Interviewer: The target is an AraC family transcriptional regulator: MCHPAWRQALIAEQRLLDFARLRRVRDRIDREYARPLDVEALARDAGMPPGQLARHFRDAYGQSPYAFVTERRIEHAMALLRHGDHGPAELGRTVGCPSTAVFVARFTESAGMPPAEYRRRAAAEAAGLPWWPLPPRRRSAPSRIGEAPASTAGLA

The starting minibinder is: MQRFLNDRERRIFFRLIRRFINAIARIARESSDEEGRRAVRYFSRQAARFARENMTPEDREELFR

A model of the two together, with the target as the first chain:
């Protein structure tokens, strides 16, 4: 006969195992965000269907696996802009974005400014110049009108 | 190498591990026979493993306070 308290313990243990599966996905993203990653591959690592992965990952990490990958890529791009001389096409490829347009759009959404402007401000900061003007108003999500930022002067 | 939990992960993990520990305690209260004692030992070993894998020493002290 299955004791009710044993059933509760088994269920609770399974929830902890599922948590560990989600952490493996997070860890893979942290290692491999610059490589092509798709939701099916991540779901295989988690041992769960892709829809279930996306739901559980959002519950645990506050965002979808794709958004998490994008965030990691943009953080890497910011570091490269501080210490390198990459153009936007090369930068997008290096951090794993599928196209330059997607990279620029995601960078602008995340950083609140285009990559070229970010580089300019980082260079001014490194040179010890005065605090630059207040940052431009950040765009947190694509508008219903369009996703891509307008072309900006200074893009390489 | 151990990966530290962020604040959200830590809250979720603490909730899950507390539910597990409470379920183990219930077995101990409701099953006094050898089968129940064996189950308590088994699940307690699993709980200790989860705590070692996911918690700092400070977190473990908080959990078992």
């Amino acid at each position: 006969m299955c004791h009710p308290a044993w059933r509760q313990a088994l269920i609770a243990e399974q929830r902890l195992l599922d948590f560990a599966r989600l952490r493996r996905v997070r860890d893979r993203i942290d290692r491999e965000y610059a490589r092509p990653l798709d939701v099916e591959a991540l779901a295989r690592d988690a041992g769960m269907p892709p829809g279930q992965l996306a739901r559980h990952f959002r519950d645990a990490y506050g965002q979808s696996p794709y958004a998490f990958v994008t965030e990691r890529r943009i953080e890497h791009a910011m570091a490269l802009l501080r210490h390198g001389d990459h153009g936007p096409a090369e930068l997008g490829r290096t951090v794993g974005c599928p196209s330059t347009a997607v990279f620029v759009a995601r960078f602008t959404e995340s950083a609140g400014m285009p990559p070229a402007e970010y580089r300019r401000r980082a260079a001014a900061e490194a040179a010890g110049l005065p605090w630059w003007p207040l940052p431009p108003r950040r765009r947190s999500a694509p508008s219903r009108i369009g996703e891509a930022p307008a072309s900006t002067a200074g893009l390489a | 190498m151990q990966r530290f939990l962020n604040d959200r992960e830590r809250r979720i993990f603490f909730r899950l591990i507390r539910r597990f520990i409470n379920a183990i305690a219930r077995i101990a209260r409701e099953s006094s026979d050898e089968e129940g004692r064996r189950a308590v030992r088994y699940f307690s070993r699993q709980a200790a493993r989860f705590a070692r894998e996911n918690m700092t020493p400070e977190d473990r002290e908080e959990l078992f306070r």

All structures and binding changes here are computed predictions, not observations.

What does R3K+N6T+I12V+I27S do in the first round?

Designer: Binder R3 forms salt bridges with target D27 and D30, and N6 has no steady partner. Binder I12 touches target F19 and A60, while I27 meets target A5 and W6. The set is predicted to be neutral, so the parent stays. The bridges and one A60 contact go, but S27 hydrogen-bonds to the target A5 backbone, perhaps compensating.

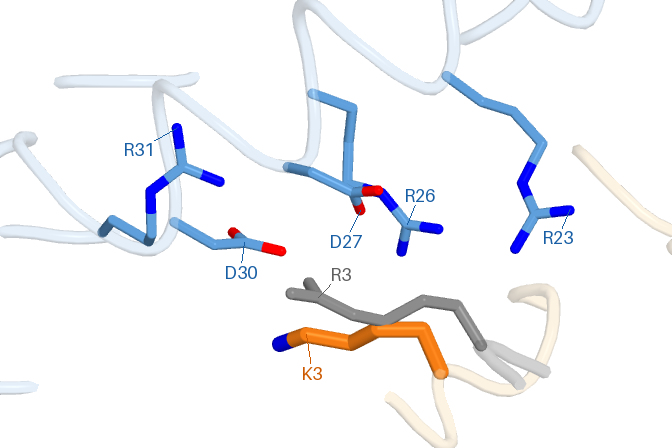
R3K near target R23, D27 and D30, with the old side chain gray, the new orange and target residues blue. Each close-up shows one of several predicted models, with close polar atoms joined by dashes; the text goes by what most predictions agree on, which may be fewer bonds.

Interviewer: And I27N+F43V?

Designer: Binder I27 and F43 together cover target A5, W6, A9 and L10. This pair is predicted to diminish binding greatly. The new residues lose target W6 and L10 and the binder shifts, suggesting this nonpolar patch helps position it.

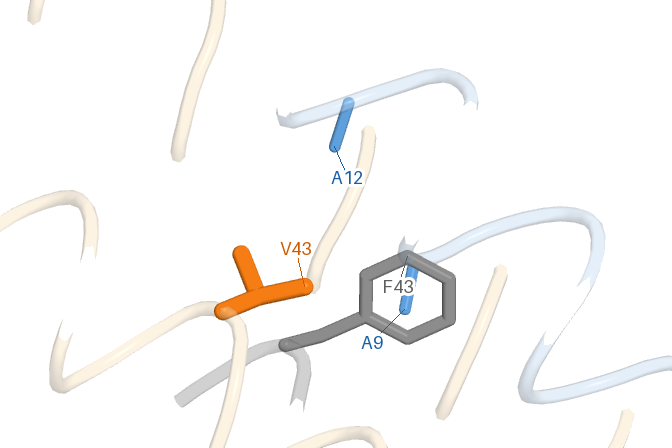
F43V by target A9 and A12, with the old binder laid onto the new pose.

Interviewer: What about E9V+F20W+I27Q+F50L?

Designer: Binder E9 bonds with target R26 and Y61, both phenylalanines touch target E13 and L16, and I27 meets target W6. The variant is a far poorer predicted binder. It has no reliable placement, so contacts cannot explain why.

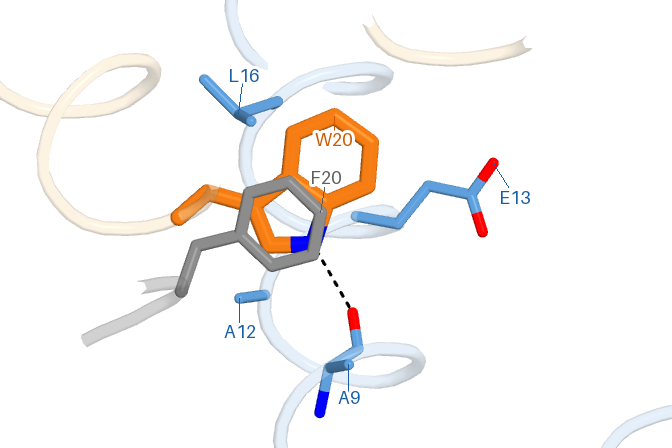
F20W beside target A9, A12, E13 and L16.

Interviewer: How does I12L+F20L+F43Y+N54Q fare?

Designer: The old residues contact, respectively, target F19, A12, L10 and R23, among others. Predicted binding is about unchanged. Binder L20 gives up target E13, Y43 picks it up, and Q54 keeps the hydrogen bond to target R23. Similar chemistry probably preserves the fit.

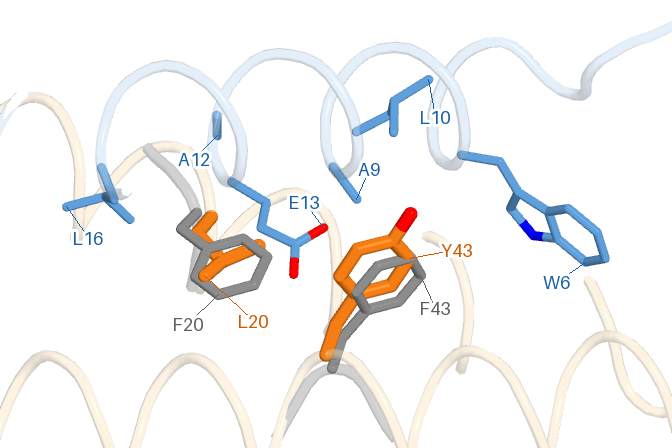
F20L+F43Y among target A9, L10, E13 and L16.

Interviewer: What happens with L16E+E35K+F43L+F50L?

Designer: Binder L16 lies against target R15, L16 and F19, and E35 against target W6. The phenylalanines reach target L10 and L17. These mutations are predicted to be deleterious. The replacements lose target F19, L10 and L17 and only graze W6, so thinner nonpolar packing may be responsible.

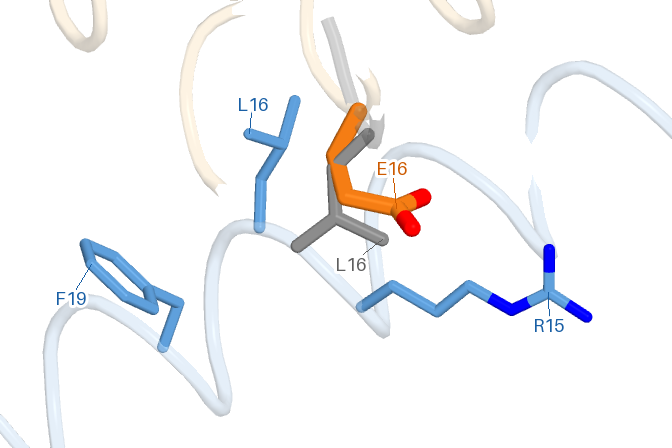
L16E beside target R15, L16 and F19.

Interviewer: And L5Y+F13H+F20K+F50L?

Designer: All four originals touch target L16 or F19. The variant is predicted to bind much more weakly. No dependable arrangement emerges, though putting polar groups against that greasy surface is a plausible cost.

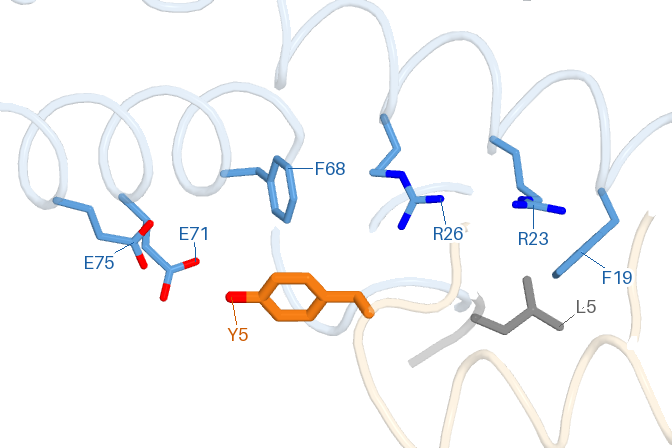
L5Y near target F19 and R23, with the variant laid onto the earlier pose.

Interviewer: What comes of N6D+F50I?

Designer: Binder N6 is an unengaged loop residue, while F50, in the second helix, touches target E13, L16 and L17. The pair is predicted to boost binding and becomes the parent. Binder D6 gains a salt bridge to target R26, while I50 retains only target L16. The charge pairing may explain the gain, but neither mutation appears alone.

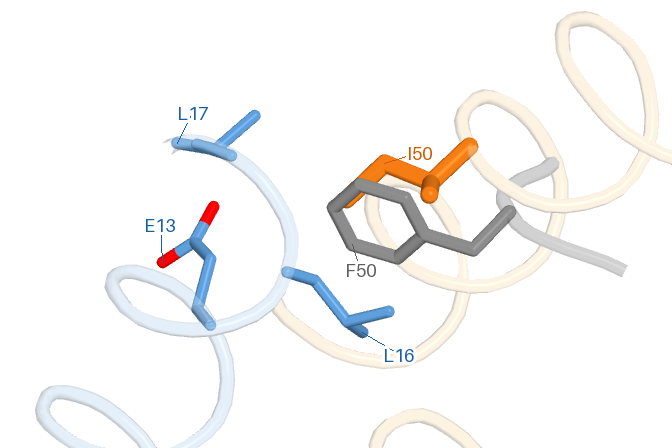
F50I beside target E13, L16 and L17.

Interviewer: From that parent, what does L16N+F20H do?

Designer: These first-helix residues span the target from A9 to F19. The change is predicted to be neutral and is not kept. Binder N16 still touches target L16, and H20 target A12 and E13. New loop contacts with target R23 and D27 may offset the lost packing.

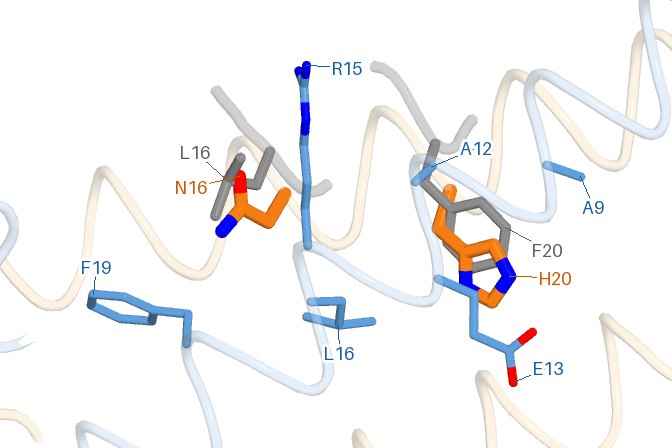
L16N+F20H near target A12, E13, L16 and F19.

Interviewer: How about L5Y+E9R+L16E+R26V?

Designer: Binder L5 touches target R23, and E9 now pairs with target R23 and R26. Binder L16 and R26 reach target F19 and Q8, respectively. The set is predicted to be strongly deleterious. Binder R9 puts positive charge beside target R23, and that reversal probably outweighs a new bridge from binder E16 to target R15.

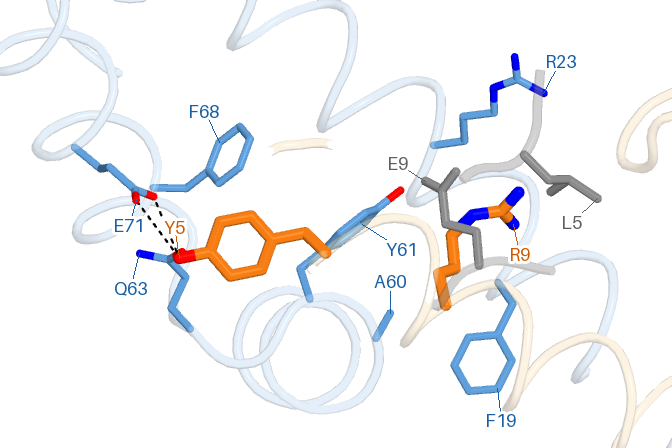
L5Y+E9R near target R23, Y61 and Q63.

Interviewer: And F4Y+L5A+I27T+N54L?

Designer: Binder F4 grazes target R23, L5 rests against it and N54 hydrogen-bonds to it, while I27 covers target A5 and W6. This is a poorer predicted binder. Binder A5 moves to target Y61, T27 bonds to the target A5 backbone, and L54 meets target A20 and R23. These contacts offer no clear cause.

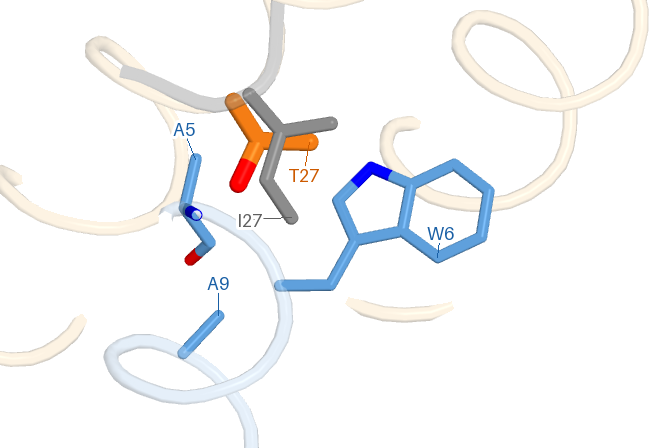
I27T beside target A5, W6 and A9.

Interviewer: What follows from R3Y+R8A+F20L+E35S?

Designer: Binder R3 pairs with target D27, and R8 hydrogen-bonds to the backbone of target D59 and A60. Binder F20 and E35 touch target E13 and W6, respectively. The combination is predicted to diminish binding. Binder L20 and S35 keep most of their packing, so losing the arginines' polar contacts is the likelier cause.

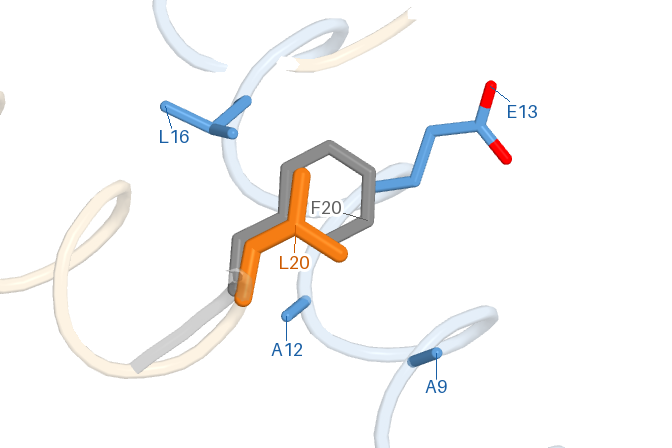
F20L beside target A9, A12, E13 and L16.

Interviewer: What about F4N+I12M?

Designer: Binder F4 brushes target R23, and I12 sits against target F19 and A60. The predicted effect is neutral. Binder N4 has no steady partner and M12 keeps target F19, suggesting some latitude at both positions.

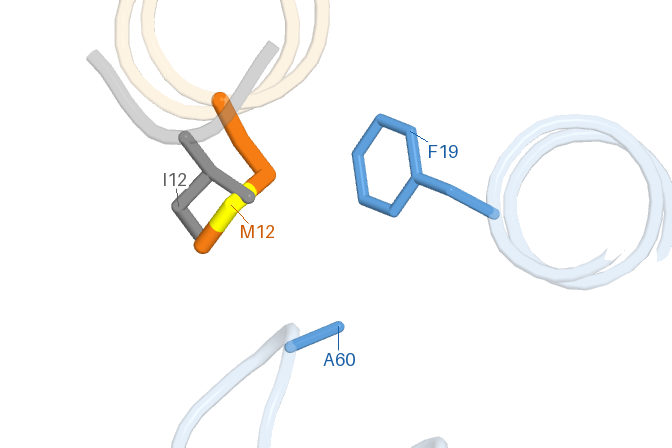
I12M beside target F19 and A60.

Interviewer: And D6P+E9I+I27K+E35D?

Designer: Binder D6 and E9 both pair with target R26, while I27 and E35 touch target W6. Predicted binding falls sharply. No trustworthy placement results, but removing both acids that face that arginine is a plausible reason.

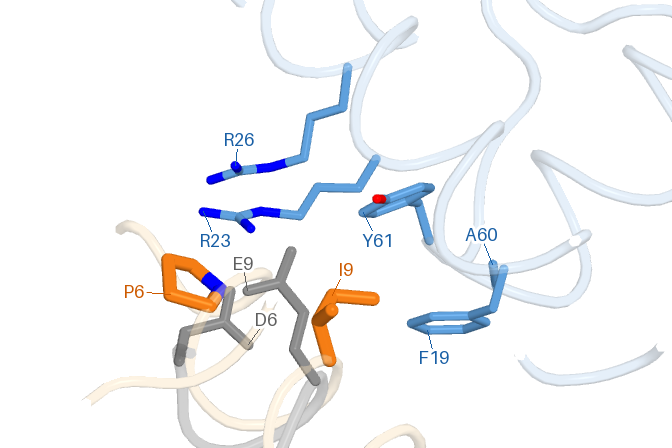
D6P+E9I near target R23, R26 and Y61.

Interviewer: How does E9M+F20W do?

Designer: Binder E9 engages target R23, R26 and Y61, and F20 lies over target A9 and A12. The variant is predicted to bind far more weakly, and its position is again uncertain. Methionine cannot form salt bridges and tryptophan may be too bulky, but their effects cannot be separated.

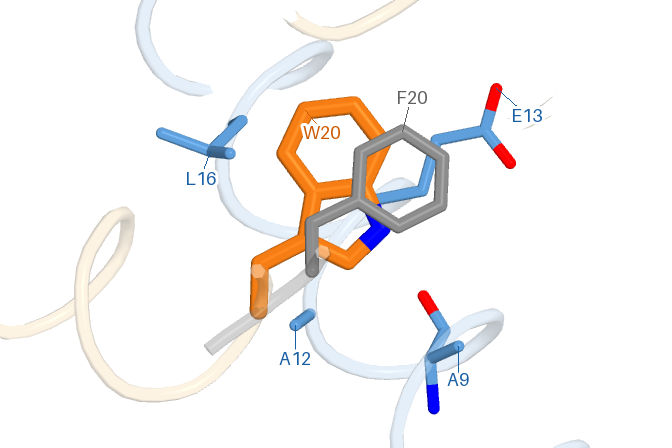
F20W near target A9, A12, E13 and L16.

Interviewer: What of F4I+E9Q+F20E+F43A?

Designer: Binder F4 skims target R23, E9 bridges target R23 and R26, and F20 and F43 share target A9. The set is predicted to be highly deleterious. The binder shifts, with E20 pairing with target R15. Binder Q9 lacks the salt bridges and A43 loses target L10, and both losses probably matter.

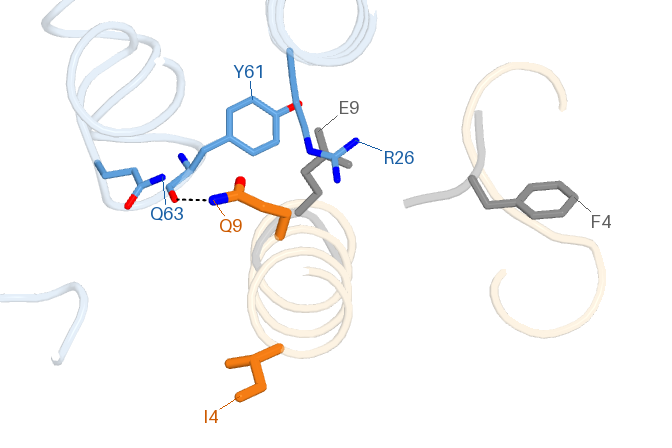
F4I+E9Q near target R26, Y61 and Q63, with the old binder laid onto the new pose.

Interviewer: And F20L+I50L?

Designer: Both originals touch target L16, with F20 also reaching target A9, A12 and E13. This pair is predicted to be neutral. The leucines keep all but target E13, which gains a hydrogen bond from binder Y42. Neither position seems to need an aromatic ring.

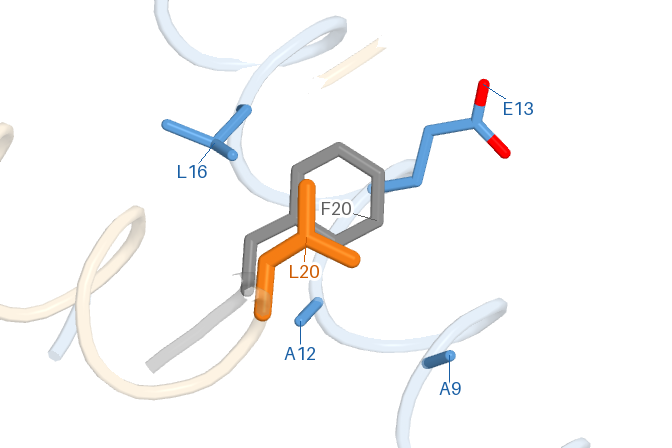
F20L near target A9, A12, E13 and L16.

Interviewer: What does I27E+F43M do?

Designer: Binder I27 covers target A5 and W6, and F43 target A9 and L10. The variant is predicted to bind more weakly. Those contacts survive, although binder E35 loses target W6 and binder Q46 loses target E13. A charge on this nonpolar patch may be unfavorable.

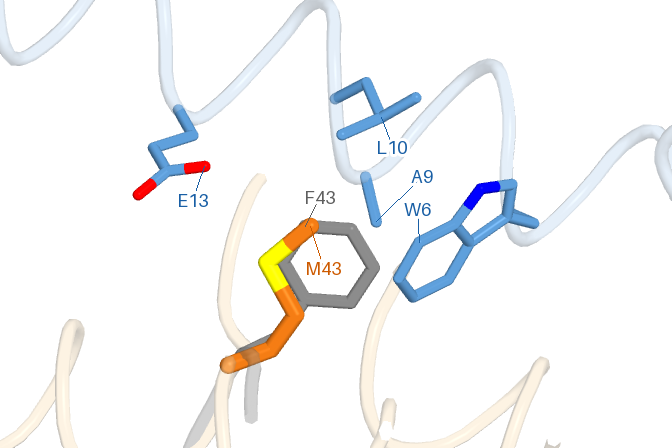
F43M beside target W6, A9 and L10.

Interviewer: How about R3Q+F4E+G36V+Q46R?

Designer: Binder R3 pairs with target D27, F4 and G36 graze target R23 and W6 respectively, and Q46 touches target E13. The result is a poorer predicted binder. Binder R46 gains a salt bridge to target E13, perhaps too little to repay the lost D27 bridge and binder N54's lost bond to target R23.

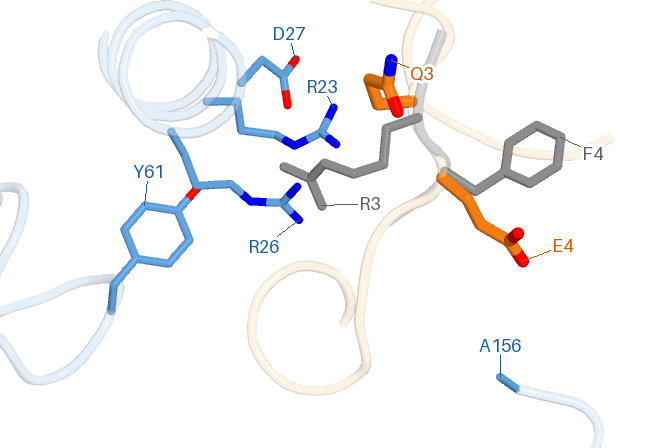
R3Q+F4E near target R23, R26 and D27.

Interviewer: And F4P+I17L+N54Q+E61R?

Designer: Binder F4 brushes target R23, N54 hydrogen-bonds to it, I17 touches target L16, and E61 has no steady partner. The set is predicted to be beneficial and is carried forward. Binder P4 gains a backbone hydrogen bond to target R23, while Q54 keeps its bond and adds target A20. Contacts at L17 and R61 of the binder are unchanged. Proline may steady the loop, but no single mutation can take the credit.

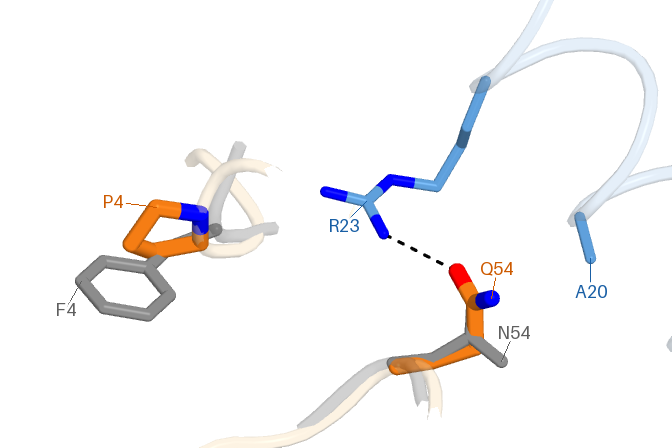
F4P+N54Q beside target A20 and R23.

Interviewer: Which design is best overall?

Designer: The best predicted binder carries F4P+N6D+I17L+F50I+N54Q+E61R: MQRPLDDRERRIFFRLLRRFINAIARIARESSDEEGRRAVRYFSRQAARIAREQMTPEDRRELFR

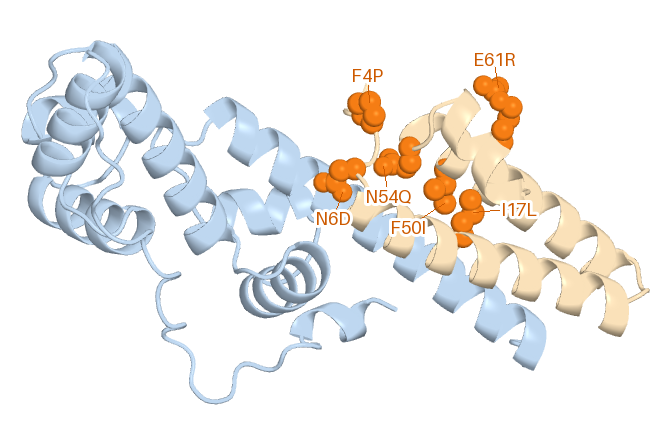
The final complex, with the target pale blue, the binder pale orange and side chains differing from the start as orange spheres.

Interviewer: What does this target want from a binder?

Designer: The predictions favor acids at binder positions 6 and 9, facing the basic patch of target R23 and R26. Every variant replacing E9 fares far worse, though always alongside other mutations. They also favor binder R8 against the backbone of target D59 and A60, and P4 with an amide at 54 around target R23.

Along the target helix from A5 to F19, they favor mostly nonpolar side chains at binder positions 12, 13, 16, 17, 20, 27 and 50, with an aromatic ring at 43. Some uncharged polar replacements are tolerated at 16, 20 and 27. Charges at those three positions, tryptophan at 20 and nonaromatic residues at 43 appear only in poorer predicted binders and are best avoided.